# Supplementary Note: Antibody Recognition of a Bacterial Lipoyl-Binding Domain

## The target and its site

The target was a lipoyl-binding domain-containing protein from Bacillota; the sequence shown may be one domain of a longer protein. Such domains typically carry a lipoyl group on a lysine and shuttle reaction intermediates within enzyme complexes.

Target sequence: MMVEVQVPMIGQSGMDVKIEVWLAEEGAHIEKGEPLYELSNEKLNQEIESPATGILVKILVPEGETVAVGDILAHIEE

The site combined strand residues (Val21, Trp22, Gly27 to Ile30, Glu38, Glu47, Val57, Ile59, Gly64 and Glu65) with loop residues (Leu23 to Glu26, Glu34, Pro35, Leu60, Pro62 and Glu63). Small and nonpolar residues therefore lay among many glutamates.

The binder was an antibody Fv, a paired heavy-chain and light-chain variable domain, numbered sequentially along each chain.

Starting sequence, the first parent: VH: QVQLKESGPGLVAPSQSLSITCTVSGFSLTDYNVHWVRQPPGKGLEWLGIIKVLDEIYYDSALMSRLSISKDNSKSQVFLKMNSLQSTDTAMYYCASRSVIKRPLEDYWGQGTLVTVSA VL: DVLMTQTPLSLPVSLGDQASISCRSSQILLKYGVETYPEWYLQKPGQSPKLLIYKNRKAHSGVPDRFSGSGSGTDFTLKISGVEAEDLGVYYCFQSSQSPYTFGGGTQLEIK

In silico complex, binder last:
Amino acid sequence: MMVEVQVPMIGQSGMDVKIEVWLAEEGAHIEKGEPLYELSNEKLNQEIESPATGILVKILVPEGETVAVGDILAHIEE
Amino acid sequence: QVQLKESGPGLVAPSQSLSITCTVSGFSLTDYNVHWVRQPPGKGLEWLGIIKVLDEIYYDSALMSRLSISKDNSKSQVFLKMNSLQSTDTAMYYCASRSVIKRPLEDYWGQGTLVTVSA
Amino acid sequence: DVLMTQTPLSLPVSLGDQASISCRSSQILLKYGVETYPEWYLQKPGQSPKLLIYKNRKAHSGVPDRFSGSGSGTDFTLKISGVEAEDLGVYYCFQSSQSPYTFGGGTQLEIK
Repeated sequence: MMVEVQVPMIGQSGMDVKIEVWLAEEGAHIEKGEPLYELSNEKLNQEIESPATGILVKILVPEGETVAVGDILAHIEE
Repeated sequence: QVQLKESGPGLVAPSQSLSITCTVSGFSLTDYNVHWVRQPPGKGLEWLGIIKVLDEIYYDSALMSRLSISKDNSKSQVFLKMNSLQSTDTAMYYCASRSVIKRPLEDYWGQGTLVTVSA
Repeated sequence: DVLMTQTPLSLPVSLGDQASISCRSSQILLKYGVETYPEWYLQKPGQSPKLLIYKNRKAHSGVPDRFSGSGSGTDFTLKISGVEAEDLGVYYCFQSSQSPYTFGGGTQLEIK
């Protein structure tokens, strides 16, 4: 079962955010609730937890890229 | 306790093959990428290749025709093979691991094994 | 291939001095199209290399605050404020953004 990691709504608006850092690379075993990456915008910098337990099989959006709420960032294979 | 230990042949004749085994303990090869690095006596570090947790393998471009890296996750072993040895392949050979999780980032090296290629 | 050129080859210092080691890449370091940075290692005599600075200029766990990395583009610097005897050895920069990965040629830090 493949889970799509999507950009969450952070703050009160759907403002674009930047991938500040990935805390794991492709192939990592990740637990649901484990910090997976960090997002930032003008007002905040926040760790985002993994939505699923499994293997991070693909990172679609690298560090430094600007993304919008709902964009798919990565795939986790359960 | 994390440990990497290289085990190689010591002395090898020219034109023969080199096989080195890196045995790891204290972590799983499903969680760490492993590099091979060598250092000729009195000289700098030379990257040889990497085997990643998802089994992607990359080699130094000048040496790739002579190199083979593989691993056995169940035995906690990573293997380096190099063919057609010459005296310029005399070096200390290291395996080094890097965690795929970056918090915390973990970086561990073996103590190295000296391989001497001599006629 | 990305070439990593270190200067100087040898850096004699007195204890307590600031040391500065340069690493220049032959091209901007890109990983997945995004600019990234080299790592820095110290190899003390008779020992295996040890990671000092990871790509985001963060000192690796247990590395003293006197070590710092800086730079962007193709020019990178490792600085050591207040050199101590335990800092002696050979420093290497390393890029792992583009295969084949490459080390710099090394800089030997030694007491004058």

In the starting model, the heavy-chain CDR-H3 ran along target residues Leu23 to Ala28, with CDR-H1 and CDR-H2 beside it and the light chain near Pro62. Structures and binding effects in this note alike came from computation, and none should be read as an experimental finding.

## CDR-H2 position 54 and its surroundings

For the binder carrying heavy-chain leucine 54 to phenylalanine and isoleucine 101 to tyrosine, association with the target was predicted to be strongly disfavored relative to the parent sequence, which was kept. Leu54 had rested against target Gly27, and Ile101, in CDR-H3, against Ala28. The model gave no reliable placement for either new side chain. Two aromatic rings may have fitted poorly against such small residues, but the mutations were not separated.

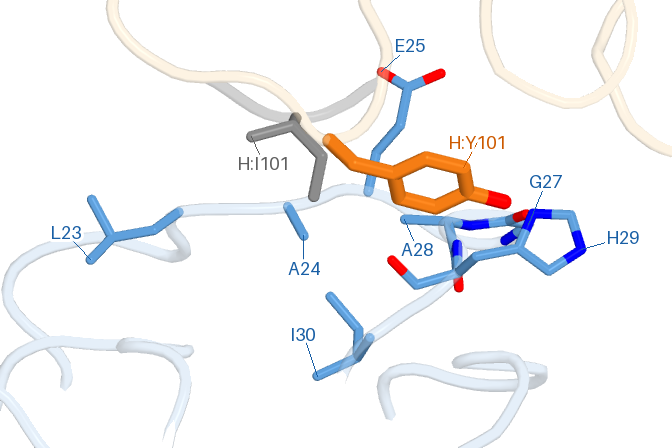
Heavy-chain isoleucine 101 to tyrosine, laid onto the earlier design's pose, near target Ala24, Ala28 and His29, with the old side chain gray, the new one orange and target residues blue. Dashes in these pictures mark polar contacts in a single prediction; a bond that most other predictions lack is treated as absent in the text.

In the second round, heavy-chain leucine 54 to aspartate and light-chain tyrosine 32 to lysine presumably made the binder far inferior to the parent sequence, which again stood. Leu54 had touched target Gly27, while Tyr32, in CDR-L1, had contacted Pro62. The new contacts could not be modelled dependably. A likely problem was the negative charge that aspartate brought to a glutamate-rich surface, although the lysine may have contributed.

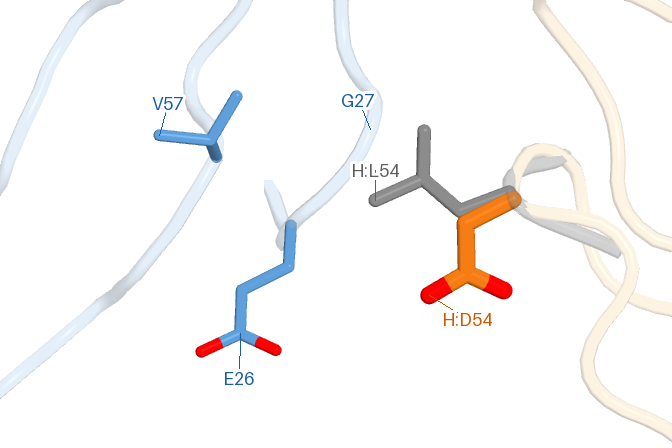
Heavy-chain leucine 54 to aspartate, laid onto the earlier design's pose, near target Glu26, Gly27 and Val57.

Modeling suggested that, upon heavy-chain leucine 54 to asparagine and light-chain asparagine 56 to isoleucine, the binder roughly retained its affinity for the target; the parent sequence stayed in place. Asn54 lost the contact with target Gly27 and found no lasting replacement. Light-chain residue 56, in CDR-L2, had no stable target contact before or after. Heavy-chain Ile101 also lost its packing on Ala28, and Lys102 its salt bridge with Glu63. These losses do not explain the near-equal result.

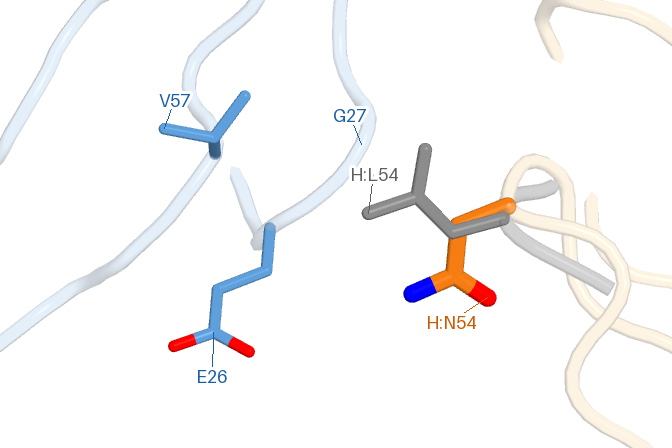
Heavy-chain leucine 54 to asparagine near target Glu26, Gly27 and Val57.

## CDR-H3 position 102 over target Leu23

Applied to this binder, heavy-chain lysine 102 to leucine was predicted to be beneficial for binding the target, and the mutated binder became the parent sequence. Lys102 had packed on target Leu23 and formed a salt bridge with Glu63. Leu102 gave up that charge pairing but packed on Leu23, Ala24 and Glu25, while its backbone kept a hydrogen bond with Leu23. The gain was probably due to a nonpolar side chain suiting the nonpolar Leu23 and Ala24.

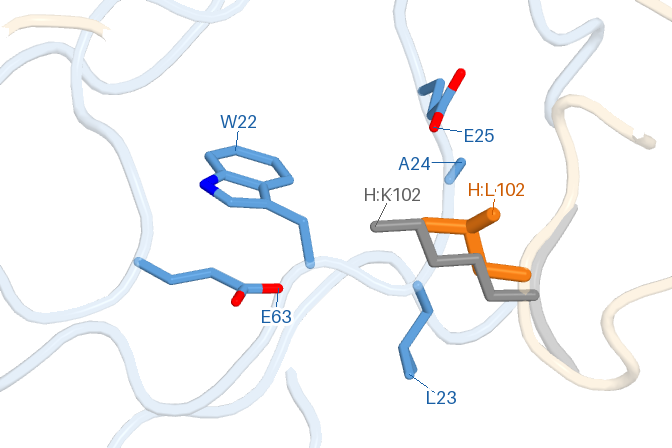
Heavy-chain lysine 102 to leucine near target Leu23, Ala24, Glu25 and Glu63.

For the binder carrying heavy-chain leucine 102 to methionine, association with the target was predicted to be disfavored relative to the parent sequence, so Leu102 was retained. Met102 kept the backbone hydrogen bond with target Leu23 and still packed on Leu23 and Glu25, but no longer on Ala24. That smaller set of contacts may account for the loss, since methionine is also nonpolar.

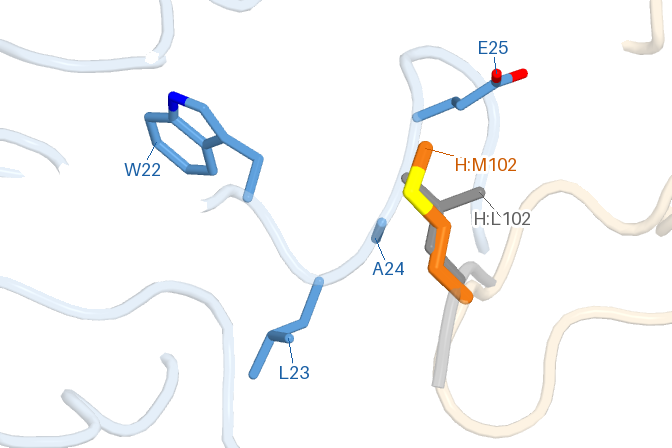
Heavy-chain leucine 102 to methionine near target Trp22, Leu23, Ala24 and Glu25.

The next round paired heavy-chain isoleucine 101 to leucine with leucine 102 to tyrosine, which presumably made the binder about on par with the parent sequence; neither mutation was adopted. Leu101 packed on target Ala28, as Ile101 had. Tyr102 preserved the backbone hydrogen bond with Leu23 and the packing on Leu23, Ala24 and Glu25, and added a hydrogen bond to Glu25. The largely preserved contacts fit the similar result, though the extra bond brought no clear predicted benefit.

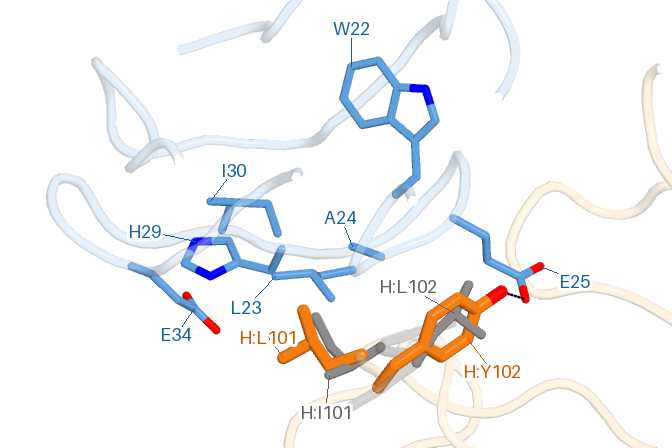
Heavy-chain isoleucine 101 to leucine and leucine 102 to tyrosine near target Leu23, Ala24, Glu25 and His29.

## CDR-H3 alongside the light chain and CDR-H2

Modeling suggested that, upon heavy-chain valine 100 to methionine and light-chain tyrosine 32 to glutamine, the binder lost affinity for the target, leaving the parent sequence unchanged. Met100 kept the backbone hydrogen bond with target Glu25, but its packing shifted from Glu25 and Ala28 to Gly27 and Ala28. Gln32 exchanged packing on Pro62 for a hydrogen bond to the backbone of Ile59. Elsewhere, heavy-chain Asn33 lost its hydrogen bond to Glu25, and light-chain Val34 its packing on Glu65. The larger methionine may have disturbed a close fit, but the two changes cannot be told apart.

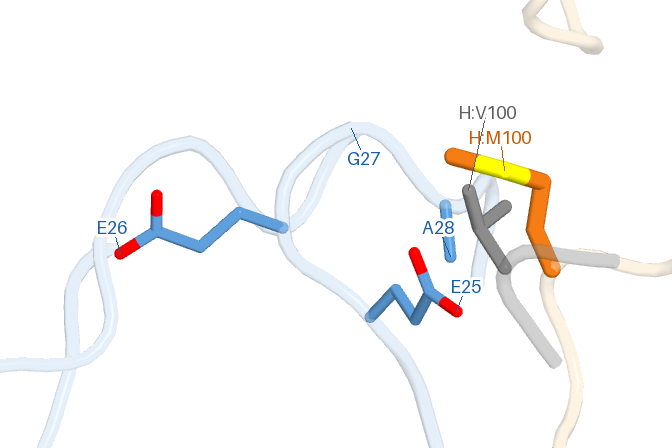
Heavy-chain valine 100 to methionine near target Glu25, Glu26, Gly27 and Ala28.

Applied to this binder, heavy-chain leucine 102 to methionine together with light-chain lysine 55 to tyrosine was predicted to be severely detrimental to binding the target, and the parent sequence was kept. Leu102 had packed on target Leu23, Ala24 and Glu25; Lys55, in CDR-L2, had formed a salt bridge with Glu63. Neither replacement had a trustworthy modelled position. Methionine 102 alone had been predicted to do less harm, so tyrosine probably added to it, plausibly because it lacks lysine's positive charge.

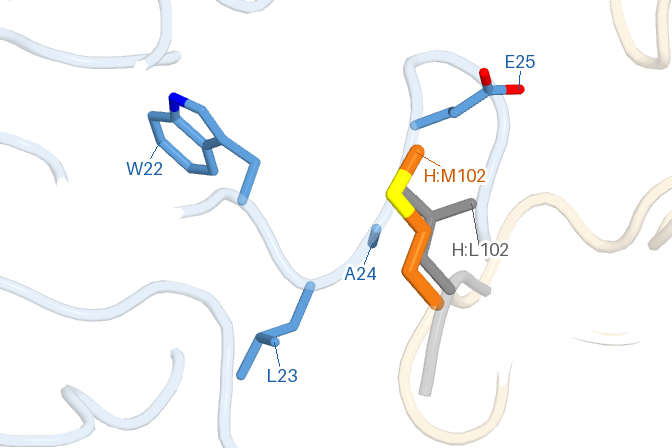
Heavy-chain leucine 102 to methionine near target Trp22, Leu23, Ala24 and Glu25.

For the binder carrying heavy-chain leucine 54 to isoleucine and leucine 102 to glycine, association with the target was predicted to be strongly disfavored relative to the parent sequence, which remained the reference. The parent's Leu54 had touched target Gly27, and its Leu102 had covered Leu23, Ala24 and Glu25. No dependable pose showed what replaced those contacts. Glycine has no side chain to restore the packing at 102, but the share owed to isoleucine was unresolved.

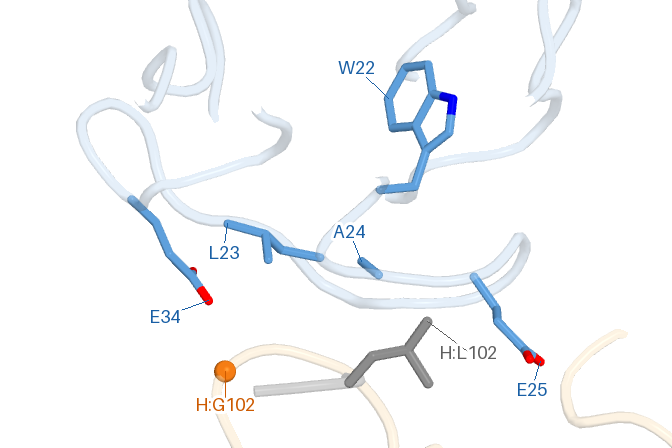
Heavy-chain leucine 102 to glycine, laid onto the earlier design's pose, near target Leu23, Ala24, Glu25 and Glu34.

Heavy-chain leucine 54 to glutamate with leucine 102 to methionine presumably made the binder far inferior to the parent sequence, and neither change was carried forward. The contacts at stake were those of Leu54 with target Gly27 and of Leu102 with Leu23, Ala24 and Glu25; their replacements could not be placed with confidence. The predicted loss exceeded that of methionine 102 alone, which points to glutamate 54 as a further burden, perhaps through repulsion from the acidic target surface.

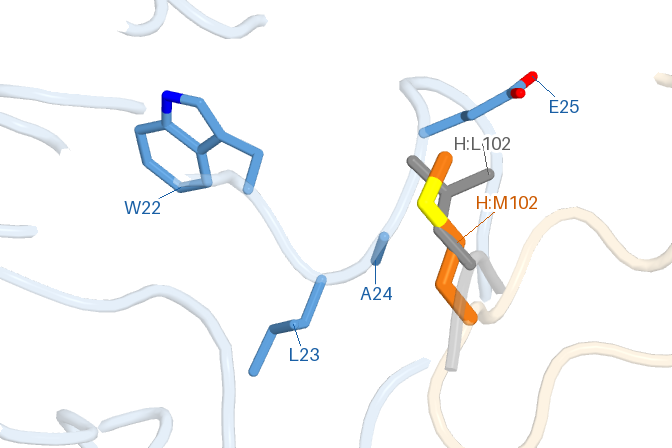
Heavy-chain leucine 102 to methionine near target Trp22, Leu23, Ala24 and Glu25.

## The light-chain edge around Pro62 and Glu63

Modeling suggested that, upon light-chain valine 34 to arginine and lysine 55 to leucine, the binder lost affinity for the target; the parent sequence was retained. Val34, in CDR-L1, had packed on target Pro62 and Glu65, whereas Arg34 packed on Glu63 and Gly64. Lys55 had paired with Glu63, and Leu55 made no lasting contact. Uncharged leucine could not replace that salt bridge, a probable part of the loss, but the effect of arginine 34 was not isolated.

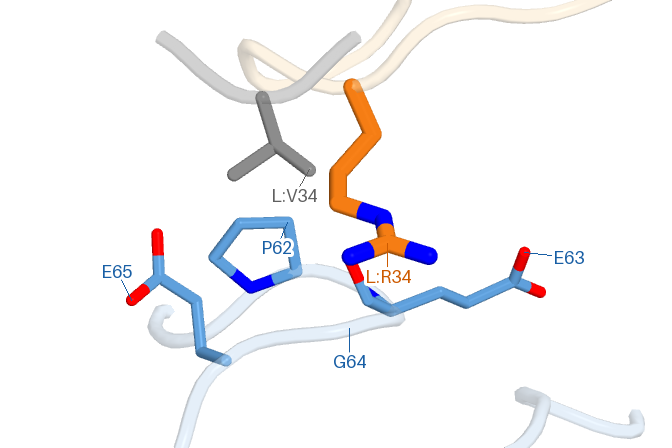
Light-chain valine 34 to arginine near target Pro62, Glu63, Gly64 and Glu65.

## CDR-H1 and CDR-H3 position 103

Applied to this binder, heavy-chain asparagine 33 to methionine and arginine 103 to tyrosine were together predicted to be severely detrimental to binding the target, so the parent sequence stood. Asn33, in CDR-H1, had formed a hydrogen bond to target Glu25. Arg103 had packed on Leu23 and formed salt bridges with Glu38 and Glu47. The new side chains had no reliable modelled contacts. Tyrosine's lack of positive charge probably mattered beside those glutamates, though methionine 33 may also have cost affinity.

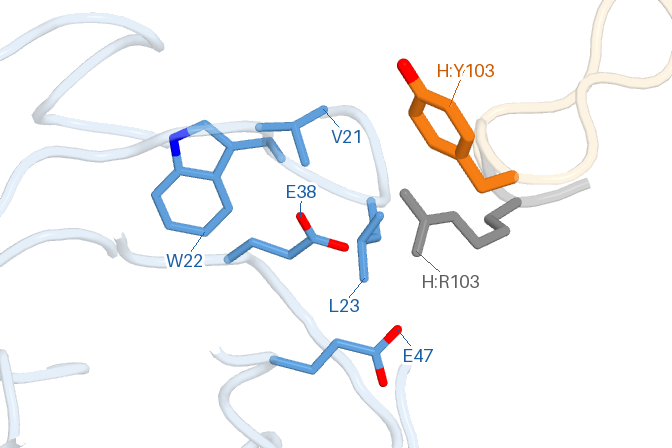
Heavy-chain arginine 103 to tyrosine near target Leu23, Glu38 and Glu47.

## CDR-H3 position 101 near His29 and Glu34

For the binder carrying heavy-chain isoleucine 101 to arginine and light-chain tyrosine 32 to arginine, association with the target was predicted to be favored over the parent sequence, and both mutations entered the new parent. Ile101 had packed on target Ala28; Arg101 instead formed a hydrogen bond to the backbone of His29 and a salt bridge with Glu34. Arg32 kept packing on Pro62 and added contacts with Ile59 and a salt bridge with Glu26. Heavy-chain Leu54 also gained packing on Glu26. Positive charge facing glutamates likely helped, but the credit cannot be divided between the arginines.

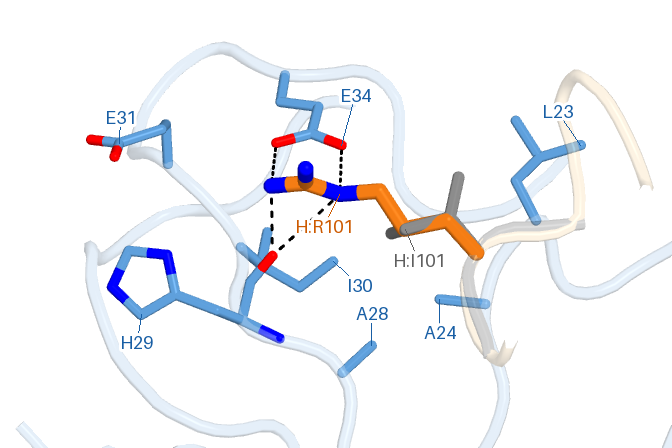
Heavy-chain isoleucine 101 to arginine near target Ala28, His29 and Glu34.

Heavy-chain leucine 102 to glycine, now tested alone, presumably made the binder inferior to the parent sequence, and Leu102 stayed. Gly102 kept only the backbone hydrogen bond with target Leu23, losing the packing on Leu23, Ala24 and Glu25. Arg101 gained packing on Ala24, His29 and Ile30, while heavy-chain Leu54 lost Glu26 and light-chain Arg32 lost Pro62. The missing nonpolar side chain was the likeliest cause, and the new arginine contacts evidently did not compensate in the prediction.

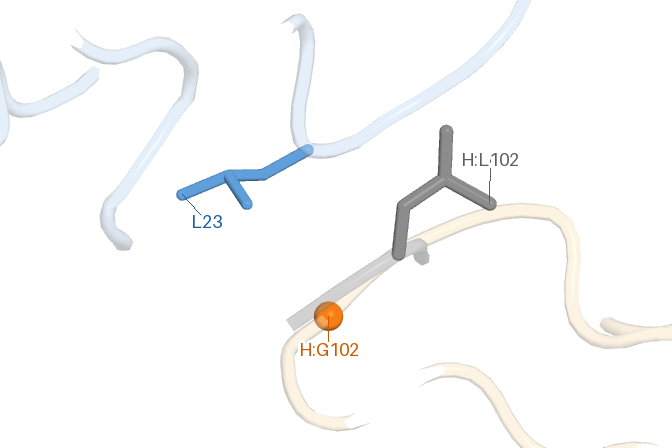
Heavy-chain leucine 102 to glycine near target Leu23, with the old binder laid onto the new pose.

Modeling suggested that, upon heavy-chain arginine 101 to histidine and arginine 103 to methionine, the binder lost much of its affinity for the target, and the parent sequence was preserved. His101 kept a hydrogen bond to the backbone of target His29, packed on Ala28, and replaced the salt bridge with Glu34 by a hydrogen bond. Met103 still packed on Leu23 but lost the salt bridge with Glu47. The loss of positive charge at 103 was a plausible contributor, although the pair was not separated.

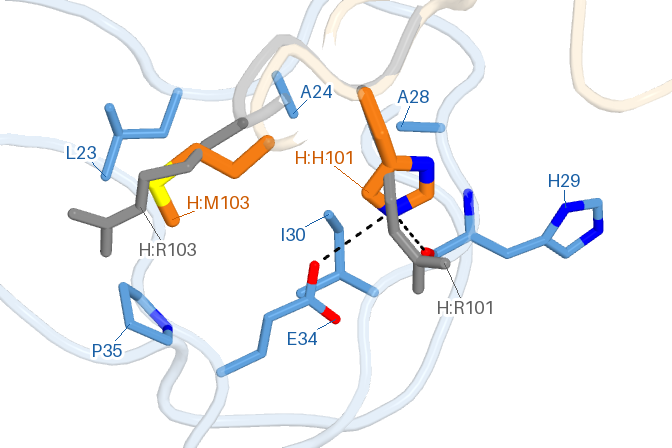
Heavy-chain arginine 101 to histidine and arginine 103 to methionine near target Leu23, Ala28, His29 and Glu34.

Applied to this binder, heavy-chain arginine 101 to lysine and light-chain serine 97 to alanine were together predicted to be beneficial for binding the target, and both were carried into the parent sequence. Lys101 retained the hydrogen bond to the backbone of target His29 and the salt bridge with Glu34, and added packing on Ala28. Light-chain residue 97, in CDR-L3, had no steady target contact in either form. Lysine's preserved charge and added packing may explain the gain, but a contribution from alanine cannot be excluded.

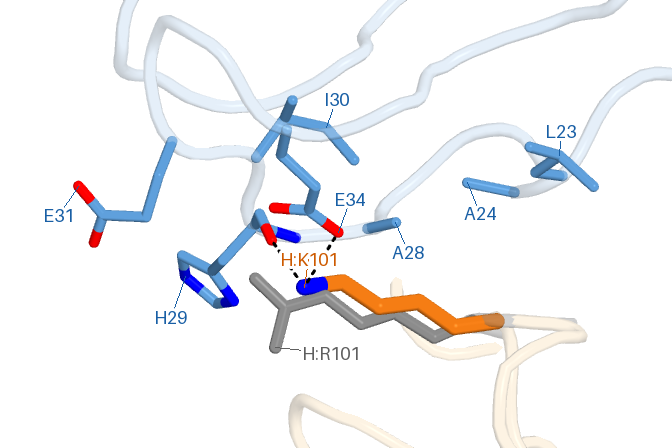
Heavy-chain arginine 101 to lysine near target Ala28, His29 and Glu34.

## The final interface and what the target wants

The last parent was the overall best, predicted to bind far better than the starting sequence. It carried heavy-chain isoleucine 101 to lysine and lysine 102 to leucine, with light-chain tyrosine 32 to arginine and serine 97 to alanine.

Final sequence: VH: QVQLKESGPGLVAPSQSLSITCTVSGFSLTDYNVHWVRQPPGKGLEWLGIIKVLDEIYYDSALMSRLSISKDNSKSQVFLKMNSLQSTDTAMYYCASRSVKLRPLEDYWGQGTLVTVSA VL: DVLMTQTPLSLPVSLGDQASISCRSSQILLKRGVETYPEWYLQKPGQSPKLLIYKNRKAHSGVPDRFSGSGSGTDFTLKISGVEAEDLGVYYCFQSAQSPYTFGGGTQLEIK

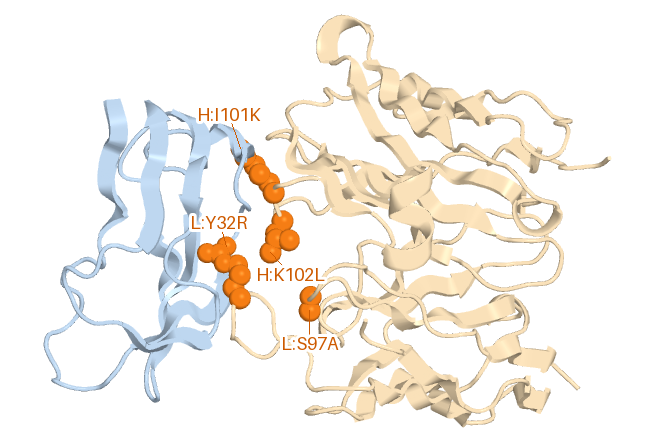
The whole final complex, with the target pale blue, the binder pale orange and side chains that differ from the start shown as orange spheres.

The predictions favored a CDR-H3 that alternates its chemistry along the target. At heavy-chain 101, a long, positively charged side chain was favored, reaching the backbone of target His29 and pairing with Glu34. At 102, leucine was favored over lysine, methionine and glycine; tyrosine looked tolerable when paired with leucine 101. Contact with Ala24 was not essential, since the final model listed packing only on Leu23. At 103, arginine appeared valuable for Glu38 and Glu47, though each replacement was tested alongside another mutation.

Around this core, the predictions supported keeping heavy-chain Leu54 against Gly27 and avoiding acidic side chains there. Asparagine was tolerated in a paired test, while phenylalanine and isoleucine remain unresolved. Heavy-chain Asn33 and Val100 are best kept, with similar caution. On the light chain, arginine 32 appeared in a favored pair, and Val34 and Lys55 seem worth preserving, the latter for its charge pairing with Glu63. Overall, this target appears to want positive charge placed opposite its glutamates and a compact nonpolar side chain over Leu23, with no added negative charge near Glu26, where heavy-chain Glu56 already sits close by.